Reshaping a minibinder against a Caryophanon protein

A lysine sits on a helix of the target, its positive charge right next to a glutamate. It belongs to a site built from helices, strands and loops on a pyridoxamine 5'-phosphate oxidase N-terminal domain-containing protein from Caryophanon. The structures and binding effects described here were all computed, and none was measured.

Target sequence: MSTVQEKALTILQNERIGTLATVYDGKPYARYMTFHNEGFTLYTVTAKNTEKVHDLSQNPHTHILYGYENNGLLEEFLEIEANVTEYDDSTIKEQFVQQFRDDYFADPSEMLVLKITPTRMRIMNKSGNHQEEVPLP

Starting minibinder, 85 residues: GDVDRLDDLFHMLAHAQEQKRMLIKFKAILRKGIKEAKKSGDKKLARKLERMLRAKARRYARLTKRAAALKKAMAVVKARMKAKQ

That lysine, Lys52, began in a salt bridge with the binder's Asp7, on the first helix, which made the starting contacts. Each candidate carried several binder substitutions and was compared with the template, the best design up to that point.

1. F10E/F26M left predicted affinity about the same, and the template stayed. The binder's Phe10 had rested against the target's Val45, Phe100 and Tyr104, whereas glutamate reached only Tyr104. Further along the first helix, Met26 gave up phenylalanine's contact with the target's Leu73. Neither aromatic ring appeared essential.

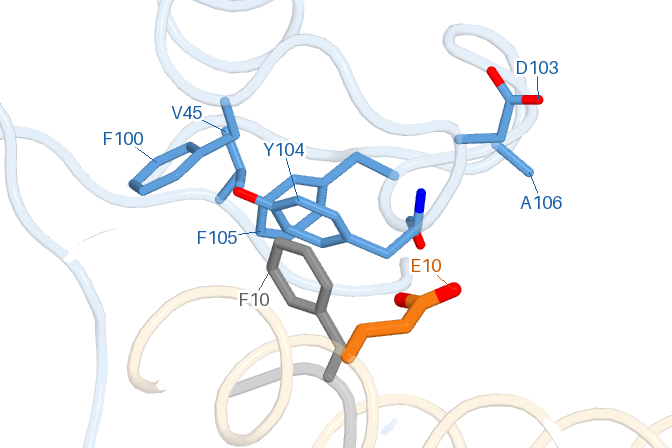
F10E, with the old side chain gray, the new one orange and target residues, including Val45, Phe100 and Tyr104, blue. Throughout, dashed lines are the polar contacts of just the one model drawn; the text follows the consensus of the predictions, so the two can differ.

2. D7T/H15I/F26T was predicted to be harmless but brought no gain, so it was set aside. The binder's Thr7 lost the salt bridge to the target's Lys52, though it still touched Thr46 and hydrogen-bonded to Tyr104. Ile15 lay against the target's Ile17 and Tyr32, as histidine had, while Thr26 only grazed Leu73.

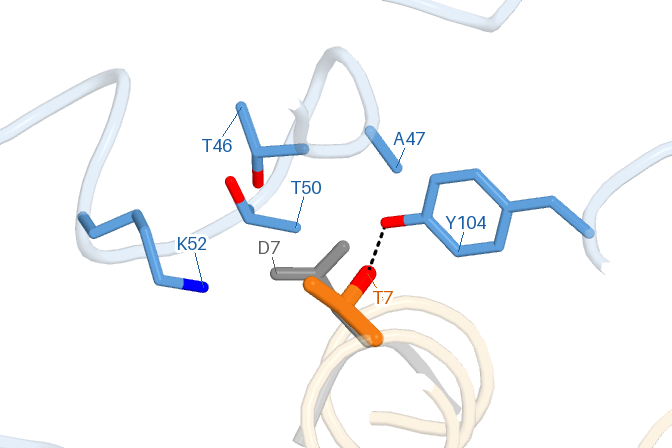
D7T beside the target's Thr46, Lys52 and Tyr104.

3. With D4G/D7E/A14Y/R21I, the modelled interaction got far weaker. The candidate could not be placed reliably, so its contacts offered no explanation. Glycine removed a side chain that had touched the target's Thr50 and Glu51, and tyrosine may have been too bulky where the binder's Ala14 had just brushed the target's Thr34.

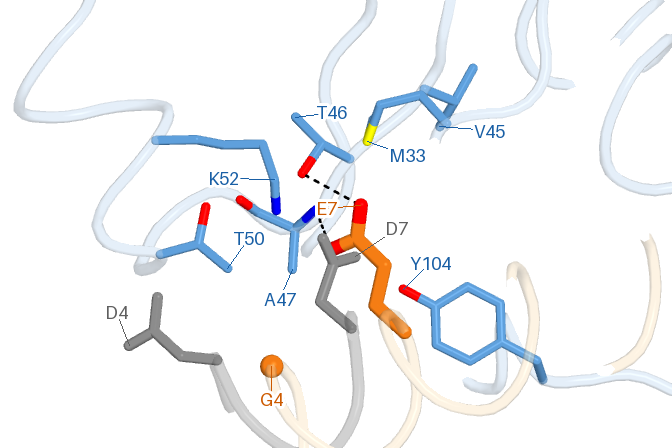
D7E and D4G near the target's Thr46, Thr50 and Lys52.

4. D4N/H11L/R59F/K78V was predicted to weaken binding greatly, and the model settled on no dependable arrangement. The binder's His11 had hydrogen-bonded to the target's backbone at Thr34 and Val45, which a leucine side chain cannot do. That was one plausible cause, although Asp4 and two second-helix residues changed too.

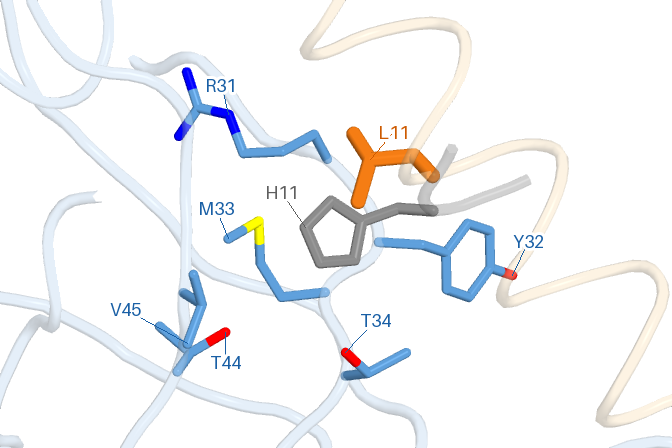
H11L near the target's Met33, Thr34 and Val45.

5. E18Q/F26S gave higher predicted affinity and became the template. The binder's Glu18 had leaned on the target's Arg16 and Ile17. Glutamine, whose amide can donate a hydrogen bond, formed one to the backbone of the target's Asn14. Ser26 let go of Leu73, making the new bond the likelier source of the gain.

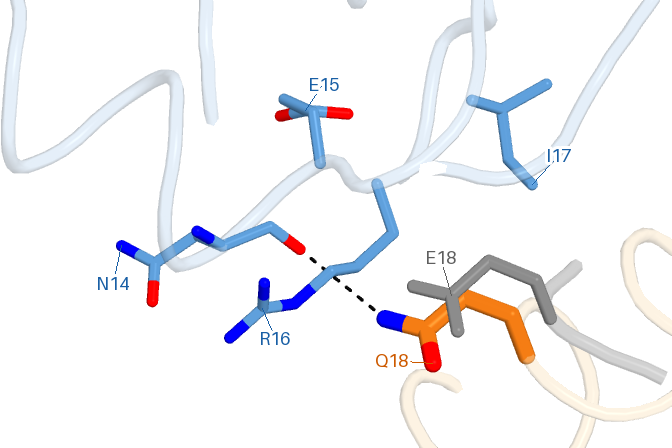
E18Q beside the target's Asn14, Arg16 and Ile17.

6. D7E/H11N/M22N was predicted to strengthen binding and was carried forward. The binder's Glu7 kept the bonds to the target's Thr46, Ala47 backbone and Lys52, so glutamate alone probably had not sunk candidate 3. Asn11 retained Thr34 and traded the target's Val45 backbone for that of Tyr32. Where methionine had scarcely reached the target, Asn22 hydrogen-bonded to Glu15 and the Asn70 backbone. The binder's His15 and Gln19 also gained bonds, to the target's Glu69 backbone and Asn71. Amides seemed well suited to these exposed polar groups, though the credit could not be divided.

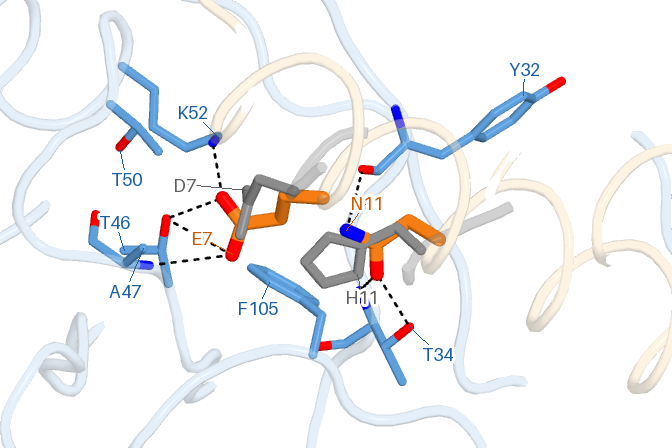
D7E and H11N with the target's Tyr32, Thr34, Thr46 and Lys52.

7. Predicted affinity was lower for Q17N/N22H/R59E, and the template was kept. The binder's His22 held on to the target's Glu15 but lost the Asn70 backbone, shifting toward Gly72 and Leu73. The bonds from the binder's His15 and Gln19 to that loop also disappeared. Asn17 added little, and a new bond from Glu59 to the target's Asn71 evidently did not compensate.

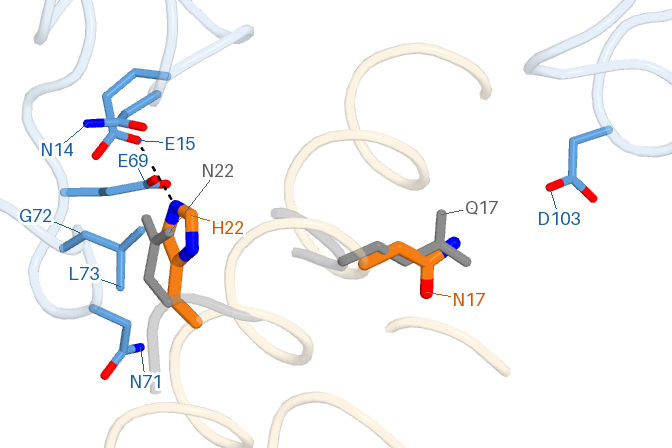
N22H and Q17N with the target's Glu15, Gly72, Leu73 and Asp103.

8. D4T/E7I/Q19Y was predicted to be very harmful, and no trustworthy complex emerged. Isoleucine could not supply the hydrogen bonds that the binder's Glu7 had made to the target's Thr46 and Ala47, or its salt bridge to Lys52. The binder's Asp4 and Gln19, bonded to the target's Glu51 backbone and Asn71, were replaced as well, leaving several suspects.

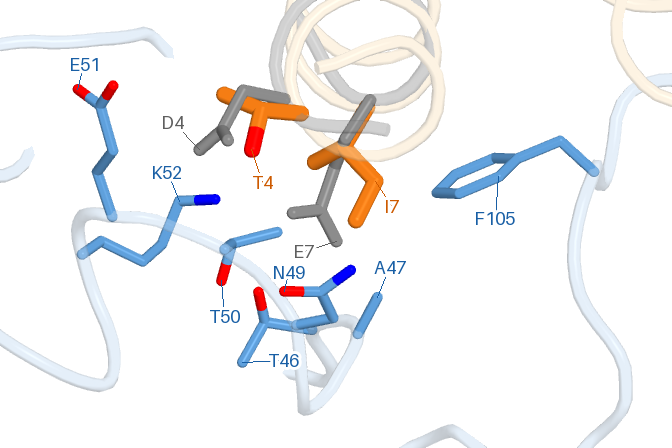
E7I and D4T, laid onto the template's pose, near the target's Thr46, Glu51 and Lys52.

9. Q18E/N22H weakened the modelled interaction and was dropped. The binder's Glu18 lost the bond to the target's Asn14 backbone and brought a negative charge close to the target's Glu15. His22 again missed the Asn70 backbone bond, suggesting that a ring fitted this spot less well than a short amide.

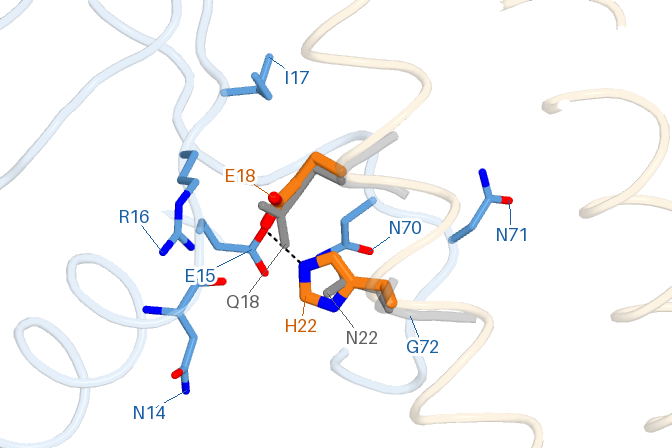
N22H and Q18E among the target's Asn14, Glu15 and Asn70.

10. Q18E/N22M/S26F/A55E made predicted affinity much lower. Three of these substitutions restored starting residues. The binder's Glu18 and Met22 lost their predecessors' hydrogen bonds to the target's Asn14, Glu15 and Asn70, and His15 and Gln19 lost theirs to the Glu69 to Asn71 loop. Phe26 touched the target's Leu73, as serine had in this template, and Glu55 stayed out of contact.

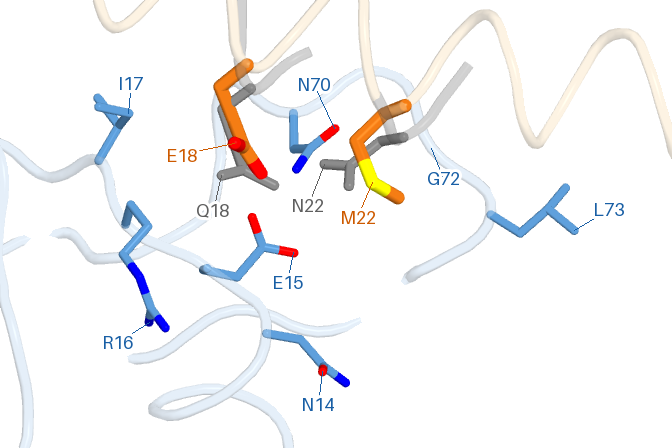
N22M and Q18E with the target's Asn14, Glu15, Asn70 and Leu73.

11. N22K/K25R/S26H was predicted to weaken binding, leaving the template in place. The binder's Lys22 formed salt bridges with the target's Glu15 and Glu75, but the Asn70 backbone bond went, along with the loop bonds from the binder's His15 and Gln19. His26 moved from the target's Leu73 to Asn71, and Arg25 found no partner. Charge pairing apparently could not replace the hydrogen-bond network.

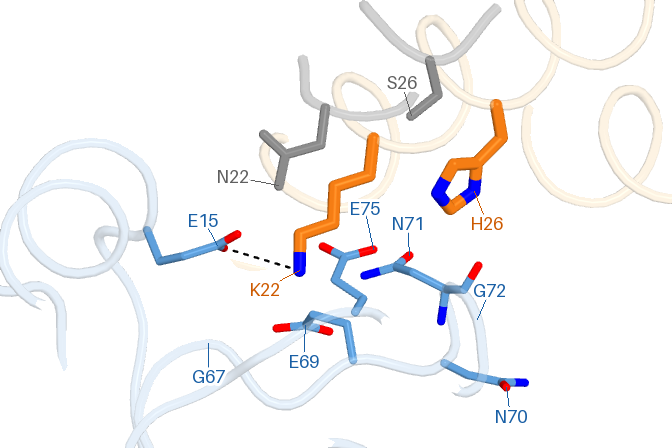
N22K and S26H near the target's Glu15, Asn71 and Glu75.

12. The modelled interaction also got weaker with H15M/I29Y/L30I. The binder's Met15 still covered the target's Ile17 and Tyr32 but could not make histidine's bond to the Glu69 backbone. That bond had been absent when candidate 2 tolerated isoleucine here, which might explain the difference. Tyr29 also lost isoleucine's contact with the target's Leu73, while Ile30 stayed clear of the interface.

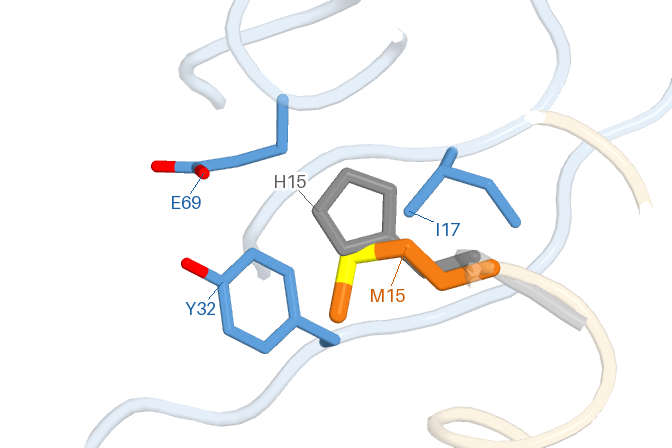
H15M against the target's Ile17, Tyr32 and Glu69.

13. E7L/N22R sharply lowered predicted affinity, and the binder's position became uncertain. As in candidate 8, a hydrocarbon side chain replaced the binder's Glu7 beside the target's Thr46 and Lys52, probably leaving polar groups unsatisfied. Arginine simultaneously displaced Asn22, the binder's link to the target's Glu15 and Asn70, so either could have been responsible.

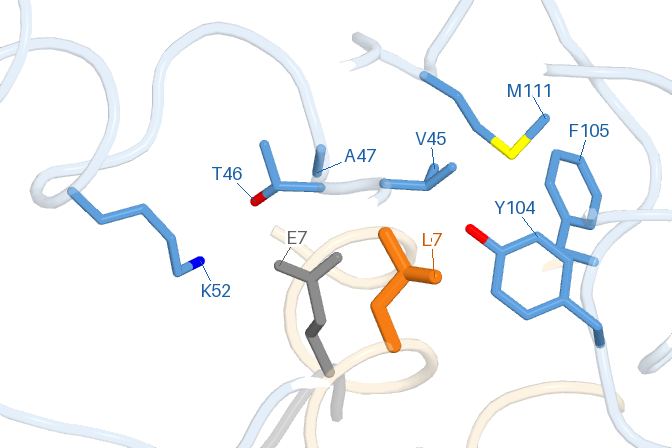
E7L beside the target's Thr46, Ala47 and Lys52.

14. F10V/Q17R/I24T/K78R was predicted to be helpful and became the template. The binder's smaller Val10 kept contact with the target's Phe100 and Phe105, exchanging Tyr104 for Asp103. Arg17 formed a salt bridge with that aspartate, where glutamine had made no lasting contact. On the binder's second helix, Arg78 hydrogen-bonded to the target's Tyr104 backbone and Met74 met Asp103, while Thr24 on the first stayed unengaged. Together the substitutions appeared to secure this acidic and aromatic loop.

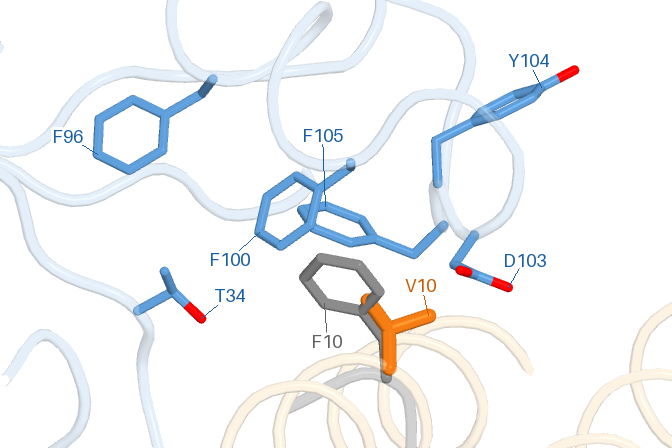
F10V with the target's Phe100, Asp103, Tyr104 and Phe105.

15. With V3I/E7N/A14V/Q19N, predicted affinity fell a long way. The binder's Asn7 kept the hydrogen bonds to the target's Thr46 and Ala47 but lost the Lys52 salt bridge, a loss that candidate 2 had tolerated. Val14 pressed against the target's Thr34 and Phe100, and may have crowded the binder's Asn11, which lost its Thr34 backbone bond and its contacts with Tyr32 and Met33. Asn19 still bonded to the target's Asn71, and Ile3 remained peripheral.

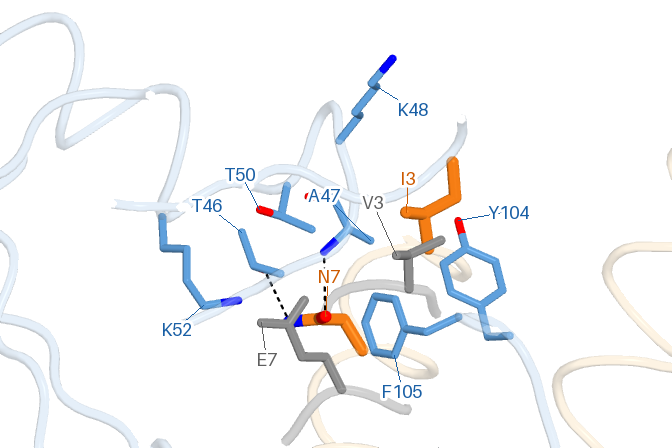
E7N and V3I near the target's Thr46, Lys48 and Lys52.

16. R17E/Q19V was predicted to be harmful and was not kept. Reversing the charge at binder position 17 removed the salt bridge with the target's Asp103, and the binder's Leu13 and Met74 lost touch with that residue too. Val19 lay against the target's Glu69 and Asn71 but lacked an amide for hydrogen bonding.

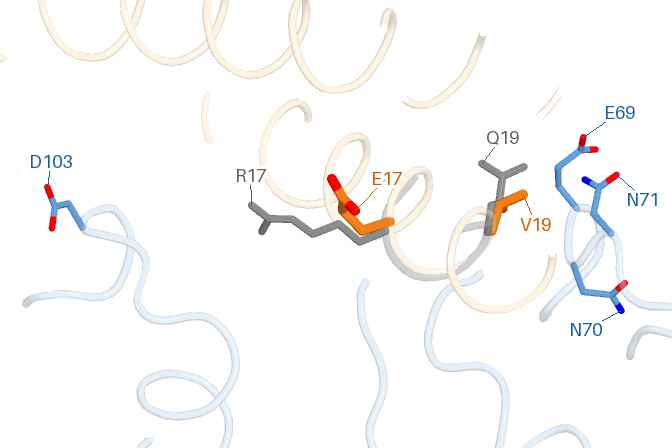
Q19V and R17E with the target's Glu69, Asn71 and Asp103.

17. Q19K/R21Y/I29V made the modelled interaction much weaker. The binder's Lys19 touched the target's Glu69 without forming a salt bridge and lost the Asn71 bond. The binder's His15, Gln18 and Asn22 all lost their bonds to the target backbone, suggesting that these contacts depended on one another. The shorter Val29 no longer reached the target's Leu73, and Tyr21, like arginine before it, made no steady contact.

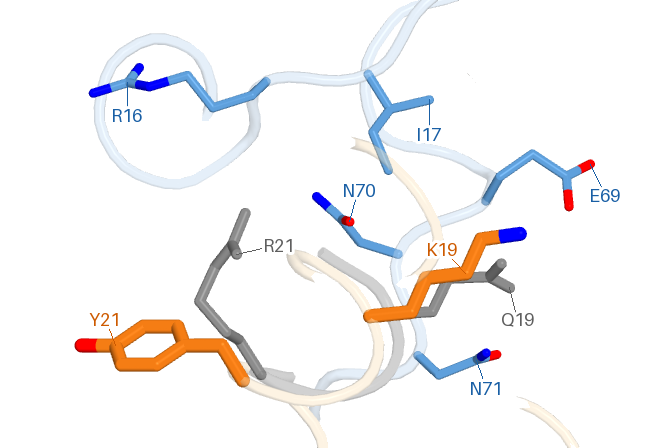
Q19K and R21Y near the target's Arg16, Glu69 and Asn71.

Candidate 14 was the best overall, with a confidently modelled interface and far higher predicted affinity than the start. It combined E18Q/F26S, D7E/H11N/M22N and F10V/Q17R/I24T/K78R.

Final sequence: GDVDRLEDLVNMLAHARQQKRNLTKSKAILRKGIKEAKKSGDKKLARKLERMLRAKARRYARLTKRAAALKKAMAVVRARMKAKQ

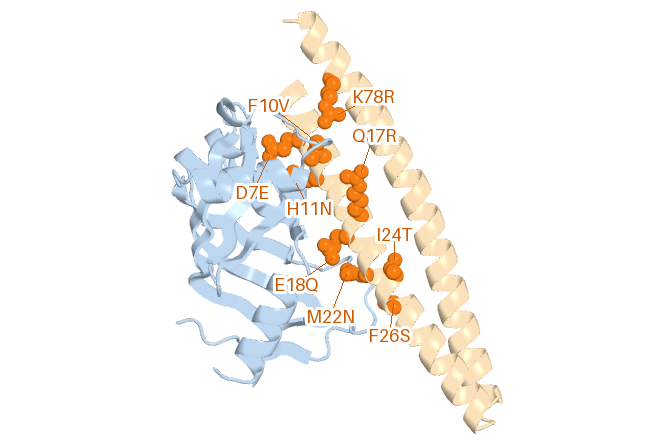
The final complex, with the target pale blue, the binder pale orange and side chains that differ from the start as orange spheres.

Although no substitution was tested alone, the predictions favored a binder whose first helix carried most of the interface through polar side chains. They favored an acid at position 7 for the target's Thr46, Ala47 and Lys52, and amides at 11, 18, 19 and 22 for the target's Thr34, Asn14, Asn71 and Glu15/Asn70, respectively. The binder's His15 tied in the target's Glu69 backbone, and Ile29 covered Leu73. Arginines at binder positions 17 and 78 suited the target's Asp103 and Tyr104 backbone, while small residues sufficed at 10 and 26.

The predictions argued against replacing the binder's Asp4, enlarging Ala14, putting hydrocarbon side chains at 7 or 11, placing acids at 17 or 18, or exchanging Gln19 or Asn22. Above all, they favored keeping the hydrogen bonds to the target's backbone intact, even when a new salt bridge was on offer.